Biochemist: The target is a PilZ domain-containing protein from a Gammaproteobacteria bacterium, and the binder is a nanobody.
Target sequence: MTNFSDKPFREKRLFPRIVTQCQVLYRTPESKGWNVARLVDFSAIGMRIECDELLLLETPLSLQVKPCEDKVIPAISAEGRVVRCEPNADLRYEIACKLTKVSPA
Starting nanobody sequence: QVQLQESGGGLVQAGGSLRLSCAVSGSVLIILEMDWYRQAPGKQRELVASLSVMGNTNYADSVKGRFTITRDNAKNTVYLQMNSLKPEDTAVYYCHASVLLAGTTAEFGDYWGQGTQVTVSS

Folding the sequences together gives this model.
Amino acid sequence: MTNFSDKPFREKRLFPRIVTQCQVLYRTPESKGWNVARLVDFSAIGMRIECDELLLLETPLSLQVKPCEDKVIPAISAEGRVVRCEPNADLRYEIACKLTKVSPA
Amino acid sequence: QVQLQESGGGLVQAGGSLRLSCAVSGSVLIILEMDWYRQAPGKQRELVASLSVMGNTNYADSVKGRFTITRDNAKNTVYLQMNSLKPEDTAVYYCHASVLLAGTTAEFGDYWGQGTQVTVSS
């Protein structure tokens, strides 16, 4: 353990840390790289994520679920399509995805 | 190939406590939800408690405040802690899981245990 954990230096780390939330990376056909979202729900029906952008219905998504400390969720690769997109708060959006493929990452 | 095995049932006096366990074995990638159901003689099976992979819980009104569902991730086991038991809690308790199966192509599955008897005497 270094002094970083006992005496935080960077004030930018006052924002909620991604490590305390389940993270999902996603791409659309228009994406240049992977975008970050928060995993809201995962069930047999599909996946719900929260992200910063509006996604149109039927947009194809590639998804990578990152291992989550507080849940028993391993790394997963998935493909799906947007079936619902609703504003959540501020400029954030909750996206419901119907999954067409799921595989271990 | 996935199997659910309940344990911890038995006979207990009213006001007492029991802890049921449900161990999941087999080639499971994710346990998406674990549920406890119960069925009393002459009655329909009813949902008692559920726990999602995200940690969300739901309870039947008749058991709220008395029963608690929890999960031990290391053991792939879910528990139902039953406190302040009443004769009306007498039933066979069944574990149910919604899972994503392990394999080259992951598939969803639903599995049931064989049940464990809980009898609460006055």
How does the starting design sit?

Structural biologist: Everything here, structures and binding outcomes alike, is computed by a model, not measured. Numbering runs straight along each chain. The modelled nanobody covers a mostly nonpolar patch. In CDR1, Leu29 touches target Pro74 and Pro104, Ile30 touches Phe42, Pro74 and Ile76, and Leu32 touches Phe42 and Ser43. In CDR2, Val53 meets Ile73, and Met54 meets Leu39 and Asp41. In CDR3, Leu100 covers Phe42 and Val102, Phe108 covers Ala44, and Ala106 pairs backbone to backbone with Val102. Framework residues Arg71 and Asn73 flank Val72. This design is the first reference.

Biochemist: The first step is Val53Met/Leu100Asn, in CDR2 and CDR3. What happens?

Structural biologist: Predicted affinity falls sharply, so the reference stays. Val53 sits on target Ile73, and Leu100 on Phe42 and Val102. The model finds no reliable placement for the variant, so its new contacts can't be read. Asparagine's polar side chain probably suits that nonpolar pair poorly, but the methionine may share the blame.

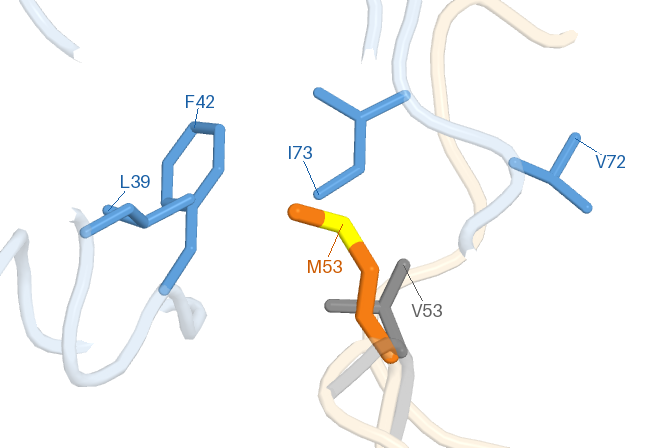
Val53Met, with the old side chain gray, the new one orange and target residues Leu39, Phe42, Val72 and Ile73 blue, the variant laid onto the earlier pose. Only one of the repeated predictions is pictured each time, with dashes for its possible hydrogen bonds; a bond that most other predictions lack is treated as absent in the text.

Biochemist: Next, from the same reference, Leu29Val/Met54Phe/Phe108Asp, one substitution in each CDR?

Structural biologist: This is predicted to bind much worse, and none of it is kept. Leu29 covers target Pro74 and Pro104, Met54 covers Leu39 and Asp41, and Phe108 covers Ala44. Again no dependable pose emerges. One plausible cause is aspartate's charge facing nonpolar Ala44, though the three substitutions can't be separated.

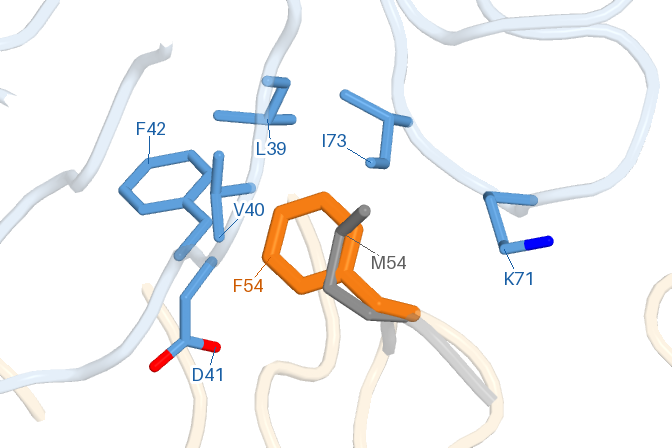
Met54Phe near target residues Leu39, Val40, Asp41, Phe42, Lys71 and Ile73, the variant laid onto the earlier pose.

Biochemist: What about Leu29Tyr/Leu32Phe in CDR1 with Thr105Ser in CDR3?

Structural biologist: Predicted affinity rises, and all three substitutions enter the reference. Tyr29 keeps target Pro74 and Pro104, adds Ile76, and its side chain hydrogen-bonds to the backbone of Ala75. Phe32 keeps Phe42 and Ser43 and adds Ala44. Ser105 loses threonine's faint touch on Val102. The pose shifts, and Leu100 leaves Val102. The larger aromatic side chains likely help by covering more nonpolar surface.

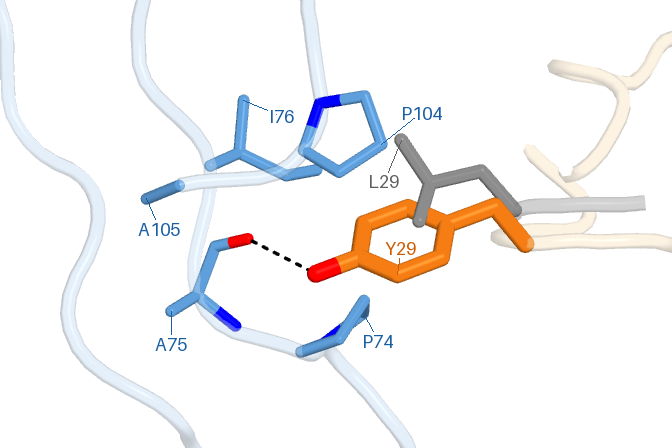
Leu29Tyr beside target residues Pro74, Ala75, Ile76, Pro104 and Ala105.

Biochemist: From that new reference, Met54Phe in CDR2 comes with Ser105Glu in CDR3. The outcome?

Structural biologist: A large drop in predicted affinity; the reference is unchanged. Met54 touches target Leu39, Val40 and Asp41, and its backbone hydrogen-bonds to Lys71. Ser105 has no steady partner. The variant's pose is too uncertain to interpret, so the contacts don't say which substitution matters more.

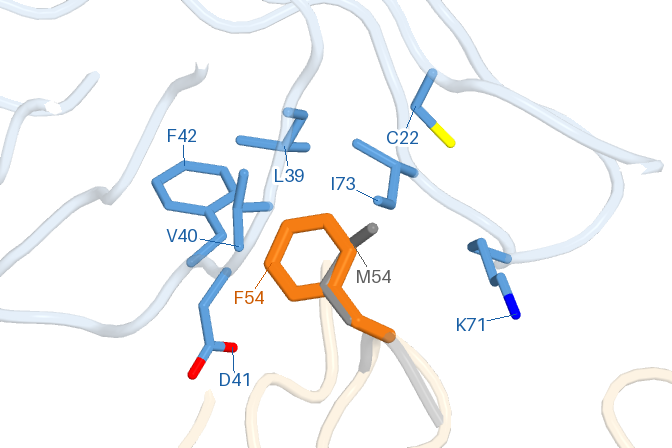
Met54Phe near target residues Cys22, Leu39, Val40, Asp41, Phe42, Lys71 and Ile73, the variant laid onto the earlier pose.

Biochemist: Then Ser52Gly in CDR2 with Phe108Met in CDR3?

Structural biologist: The pair is predicted to bind better and is carried forward. Ser52 only grazes target Asp41, and Gly52 touches nothing steadily. Phe108 covers Ala44 and Val102, while Met108 keeps just Ala44. Elsewhere Ala106 gains Pro104 and Ile30 loses Phe42. This tally doesn't explain the improvement.

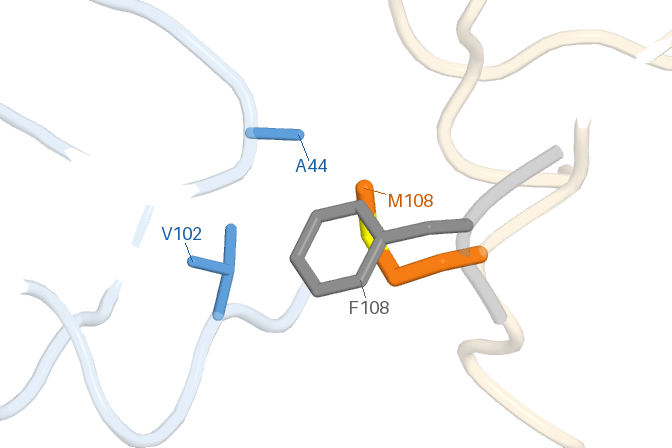
Phe108Met beside target residues Ala44 and Val102.

Biochemist: Ile30Trp, Asn56Gln and Leu100Phe come together next, one per CDR. How do they fare?

Structural biologist: They are expected to hurt badly, and the reference holds. Ile30 rests on target Ile73 and Pro74, Asn56 skims Asp41, and Leu100 covers Ser103 and Pro104. The model can't place the variant convincingly. Two bulky aromatic side chains may be too large for these spots, but that is only an inference.

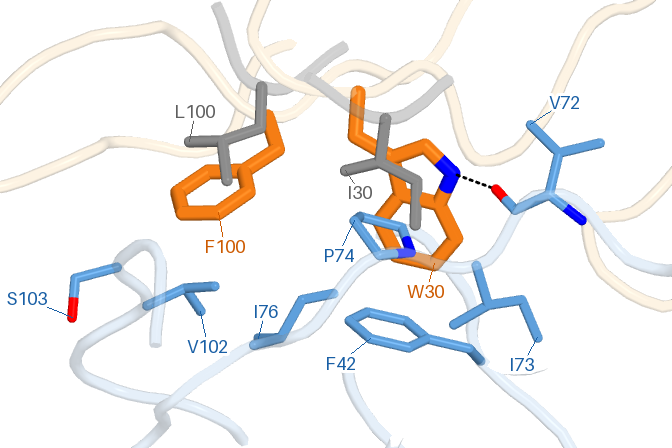
Ile30Trp and Leu100Phe near target residues Phe42, Val72, Ile73, Pro74, Ile76, Val102 and Ser103.

Biochemist: And Phe32Leu in CDR1 with Leu100Arg in CDR3?

Structural biologist: Predicted affinity falls by a wide margin, so neither is adopted. Phe32 covers target Phe42, Ser43 and Ala44; Leu100 covers Ser103 and Pro104. No trustworthy pose shows what replaces them. Arginine's charge probably gains little beside Pro104, and the lost aromatic ring at position 32 may also cost something.

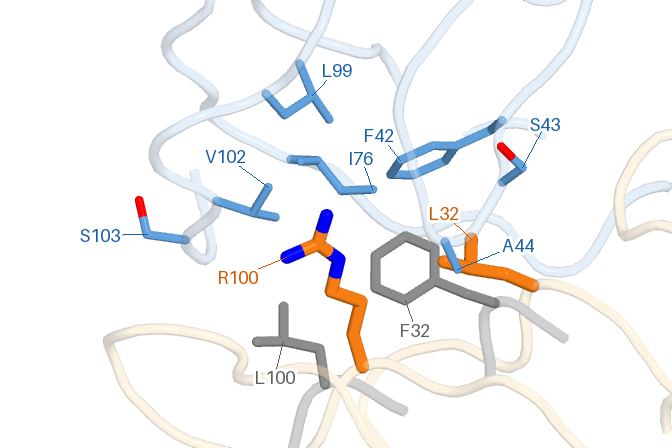
Phe32Leu and Leu100Arg near target residues Phe42, Ser43, Ala44, Ile76, Leu99, Val102 and Ser103.

Biochemist: Asn56Arg in CDR2 is paired with Leu100Trp in CDR3. Does the charge find a partner?

Structural biologist: It does, yet the variant is predicted to bind worse, and the reference stands. Arg56 forms a salt bridge with target Asp41 but also lies close to Arg48. Trp100 keeps Ser103 and Pro104 and adds Ile76 and Val102. Ile30 gains Phe42, and Asn73's side chain hydrogen-bonds to the backbone of Asp70. Against that, Met54's backbone loses Lys71 and Ala106 loses Pro104. Repulsion between Arg56 and Arg48 may offset some of the gains.

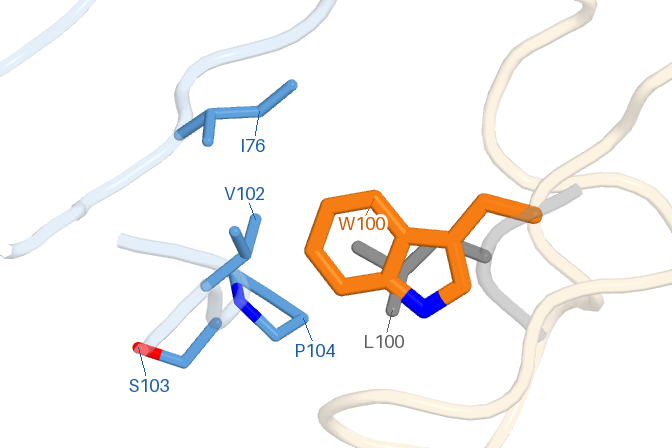
Leu100Trp beside target residues Ile76, Val102, Ser103 and Pro104.

Biochemist: Now two CDR2 substitutions, Met54Val/Asn56His?

Structural biologist: Predicted affinity rises, and both join the reference. Met54 touches target Leu39, Asp41 and Phe42; Val54 keeps the first two, trades Phe42 for Thr20, and retains the backbone hydrogen bond to Lys71. Asn56 barely reaches Asp41, whereas His56 covers Ile18 and Asp41 and its side chain hydrogen-bonds to the backbone of Val40. With a shift in pose, Ile30 gains Phe42, Met108 gains Val102, and Ala106 loses Pro104. Histidine's larger, still polar side chain plausibly contributes.

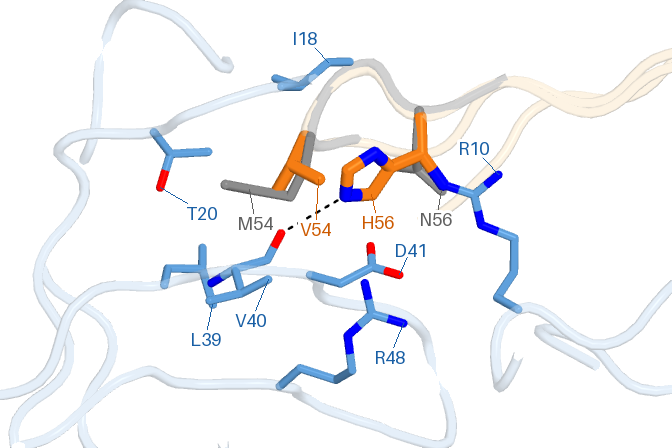
Met54Val and Asn56His near target residues Arg10, Ile18, Thr20, Leu39, Val40, Asp41 and Arg48, the old binder laid onto the new pose.

Biochemist: From there, Phe32Tyr in CDR1 with His56Thr in CDR2?

Structural biologist: This is predicted to bind far worse and is dropped. Tyr32 touches the same target residues as Phe32: Phe42, Ser43 and Ala44. Thr56 only skims Asp41, giving up Ile18 and the hydrogen bond to Val40's backbone. Losing those histidine contacts is the likelier cause, though the added hydroxyl at position 32 can't be cleared.

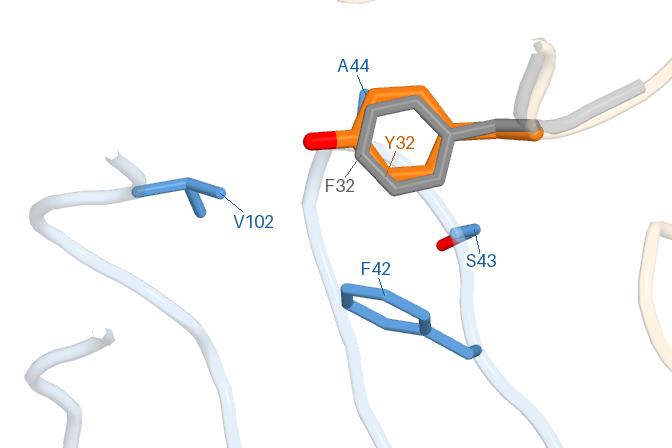
Phe32Tyr beside target residues Phe42, Ser43, Ala44 and Val102.

Biochemist: Glu33Leu in CDR1 comes with His56Asp in CDR2. What is the effect?

Structural biologist: The model expects a heavy loss, so the reference remains. Position 33 has no steady target contact before or after. Asp56 loses all of His56's contacts and sits close to target Asp41, so like-charge repulsion is a reasonable inference. The pose also moves, costing Ile30 its contact with Phe42 and Met108 its contact with Val102.

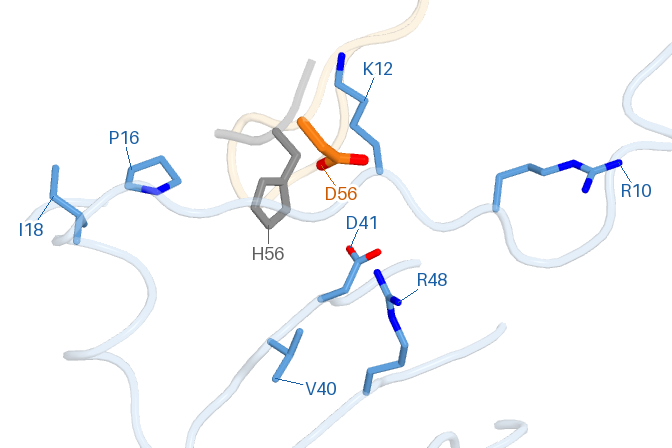
His56Asp near target residues Arg10, Lys12, Pro16, Ile18, Val40, Asp41 and Arg48.

Biochemist: Phe32Trp in CDR1, again with His56Thr?

Structural biologist: Predicted affinity drops steeply, and neither is kept. Trp32 holds target Phe42, Ser43 and Ala44 and adds Val102. Thr56 merely grazes Ile18 and Asp41 and lacks histidine's hydrogen bond. Binder Tyr37 picks up Phe4, while Ile30 loses Phe42. The weakened position 56 may again be responsible; tryptophan's own effect stays hidden.

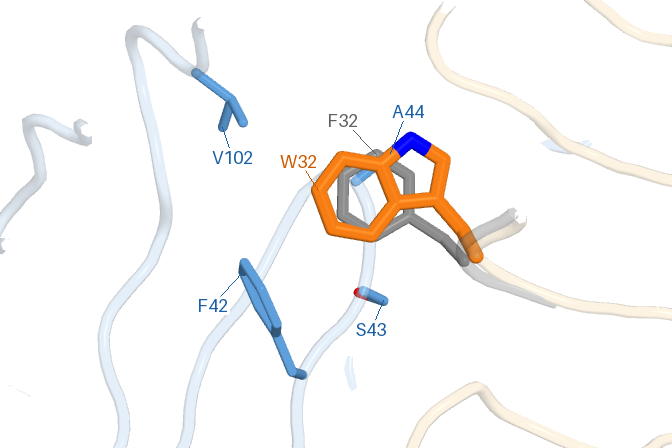
Phe32Trp beside target residues Phe42, Ser43, Ala44 and Val102.

Biochemist: What do Ile30Phe in CDR1 and Ser50Asn in CDR2 do?

Structural biologist: Together they are expected to hurt, though not drastically, and the reference is retained. Phe30 keeps target Phe42, Ile73 and Pro74 and adds Ile76. Asn50 brushes Lys7, where Ser50 has no steady contact. Phe32 gains Val102, but Tyr29 loses Ile76 and His56's side chain loses its hydrogen bond to Val40's backbone. That lost polar contact may outweigh the extra nonpolar ones.

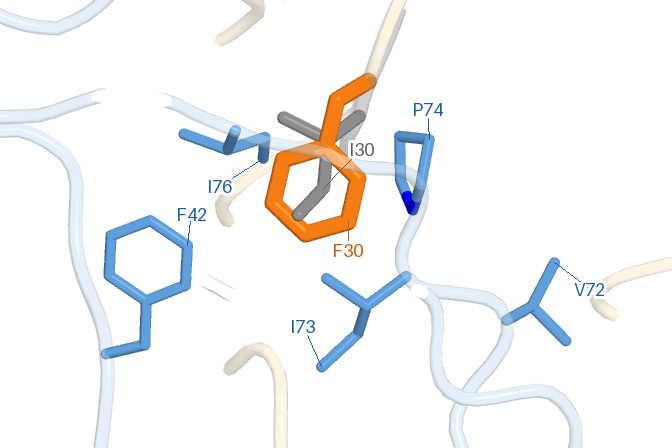
Ile30Phe beside target residues Phe42, Val72, Ile73, Pro74 and Ile76.

Biochemist: And Ile30Asp in CDR1 with Leu100Trp in CDR3?

Structural biologist: Predicted affinity falls greatly; the reference doesn't change. Ile30 covers target Phe42, Ile73 and Pro74, and Leu100 covers Ser103 and Pro104. The variant yields no pose worth reading. Aspartate's charge is a poor match for that nonpolar trio, which may explain much of the loss, with tryptophan's part unresolved.

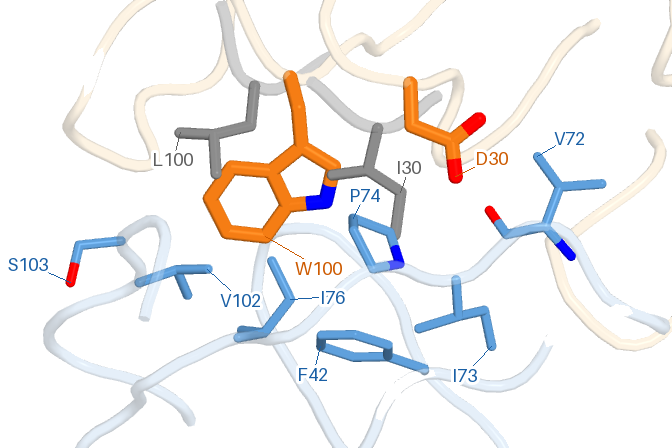
Ile30Asp and Leu100Trp near target residues Phe42, Val72, Ile73, Pro74, Ile76, Val102 and Ser103, the variant laid onto the earlier pose.

Biochemist: Tyr29Phe in CDR1 removes only a hydroxyl, and Asn58Tyr in CDR2 comes with it. The result?

Structural biologist: The pair is predicted to bind much worse and goes no further. Tyr29 touches target Pro74, Ile76 and Pro104 and hydrogen-bonds to Ala75's backbone; Asn58 just brushes Arg10 and Lys12. The variant's placement is unclear. Phenylalanine cannot make the side-chain hydrogen bond, a likely cost, but the larger residue at position 58 may matter too.

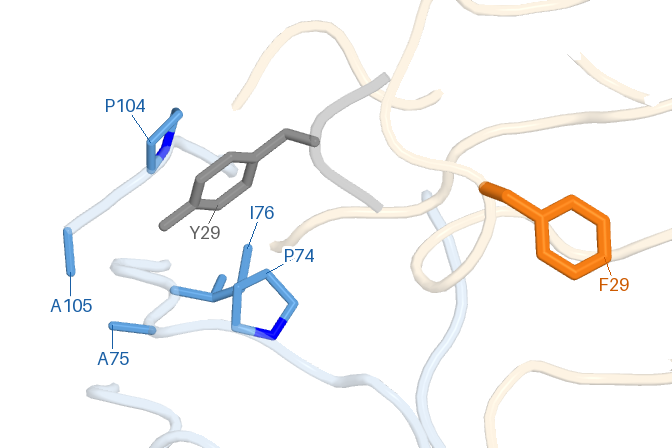
Tyr29Phe beside target residues Pro74, Ala75, Ile76, Pro104 and Ala105, the variant laid onto the earlier pose.

Biochemist: Ser50Asp/Gly55Asp puts two negative charges into CDR2. Do they pair up?

Structural biologist: They do, but predicted affinity still falls sharply, leaving the reference in place. Asp50 forms a salt bridge with target Arg10, as does Glu33, and Asp55 forms one with Lys71. His56 also gains Val40. Meanwhile the pose shifts, Ile30 loses Ile73, and Val54's backbone loses its hydrogen bond to Lys71. Those losses may contribute, but the contacts don't account for so large a drop.

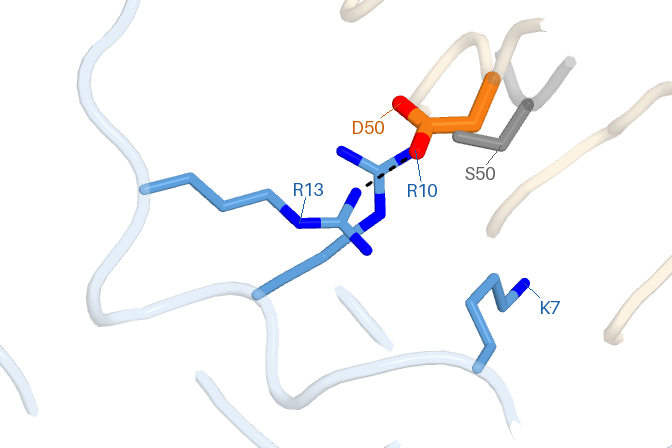
Ser50Asp near target residues Lys7, Arg10 and Arg13.

Biochemist: Next, Tyr29Val/Val54His/Ala106Ile, one in each CDR?

Structural biologist: A severe loss is predicted, and all three are rejected. Val29 touches target Ile76, Val102 and Ser103, losing Pro74, Pro104 and the hydrogen bond to Ala75. His54 keeps none of Val54's contacts and meets only Ile18. Ile106 trades Ser103 for Ala44, Leu99 and Val102. The binder adopts a different pose, so blame can't be divided, though valine is too small and nonpolar to replace tyrosine's role.

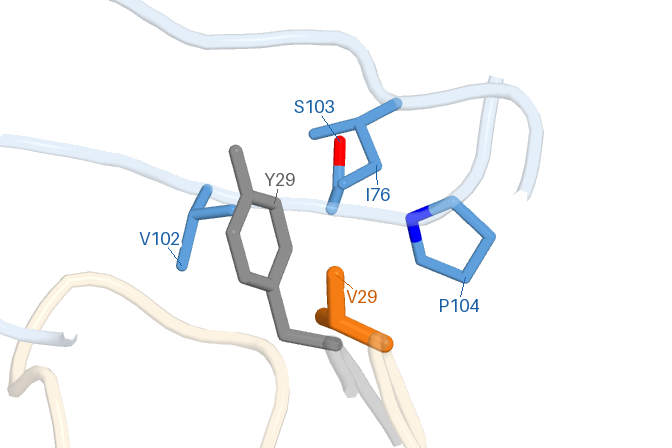
Tyr29Val near target residues Ile76, Val102, Ser103 and Pro104, the old binder laid onto the new pose.

Biochemist: And Tyr29Leu/Val54Met/Ser105Thr?

Structural biologist: Predicted affinity falls heavily, and the reference survives. Leu29 still covers target Pro74, Ile76 and Pro104 but can't hydrogen-bond to Ala75's backbone, a probable part of the cost. Met54 swaps Thr20 for Cys22 and keeps Leu39, Asp41 and the backbone bond to Lys71. Position 105 remains without steady contact. In the shifted pose, His56 loses Ile18 and Asp41, Ile30 trades Ile73 for Ile76, and Leu100 gains Val102.

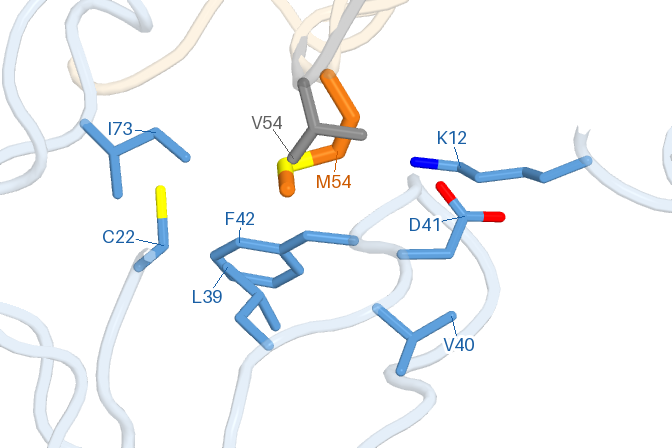
Val54Met beside target residues Lys12, Cys22, Leu39, Val40, Asp41, Phe42 and Ile73.

Biochemist: Which design stands at the end?

Structural biologist: The one that gains Met54Val/Asn56His. Relative to the start it carries Leu29Tyr, Leu32Phe, Ser52Gly, Met54Val, Asn56His, Thr105Ser and Phe108Met. It is predicted to bind far better than the start, with moderate confidence in its modelled interface.
Final nanobody sequence: QVQLQESGGGLVQAGGSLRLSCAVSGSVYIIFEMDWYRQAPGKQRELVASLGVVGHTNYADSVKGRFTITRDNAKNTVYLQMNSLKPEDTAVYYCHASVLLAGTSAEMGDYWGQGTQVTVSS

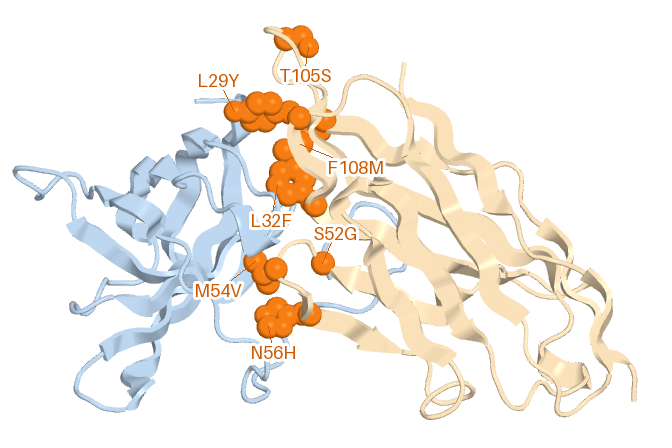
The whole final complex, with the target pale blue, the binder pale orange and the side chains that differ from the start as orange spheres.

Biochemist: So what does this target want from a binder?

Structural biologist: Since substitutions always come in groups, these are leanings, not proofs. The predictions favor:

In CDR1, an aromatic residue with a hydroxyl at position 29, to cover target Pro74, Ile76 and Pro104 and reach Ala75's backbone; phenylalanine, valine and leucine all appear in losing variants. They also favor isoleucine at 30 and phenylalanine at 32, against the nonpolar surface around Phe42.

In CDR2, they favor a compact nonpolar residue at 54, beside Leu39, and histidine at 56, reaching Ile18, Asp41 and Val40's backbone. Threonine or aspartate at 56 gives up most of that.

In CDR3, leucine at 100 outlasts polar, charged and aromatic replacements, and methionine serves at 108, near Ala44 and Val102.

What to avoid, on these predictions, is charge placed against the nonpolar patch, negative charge near Asp41, and trust in new salt bridges or extra contacts alone: several variants gain them and are still predicted to bind worse.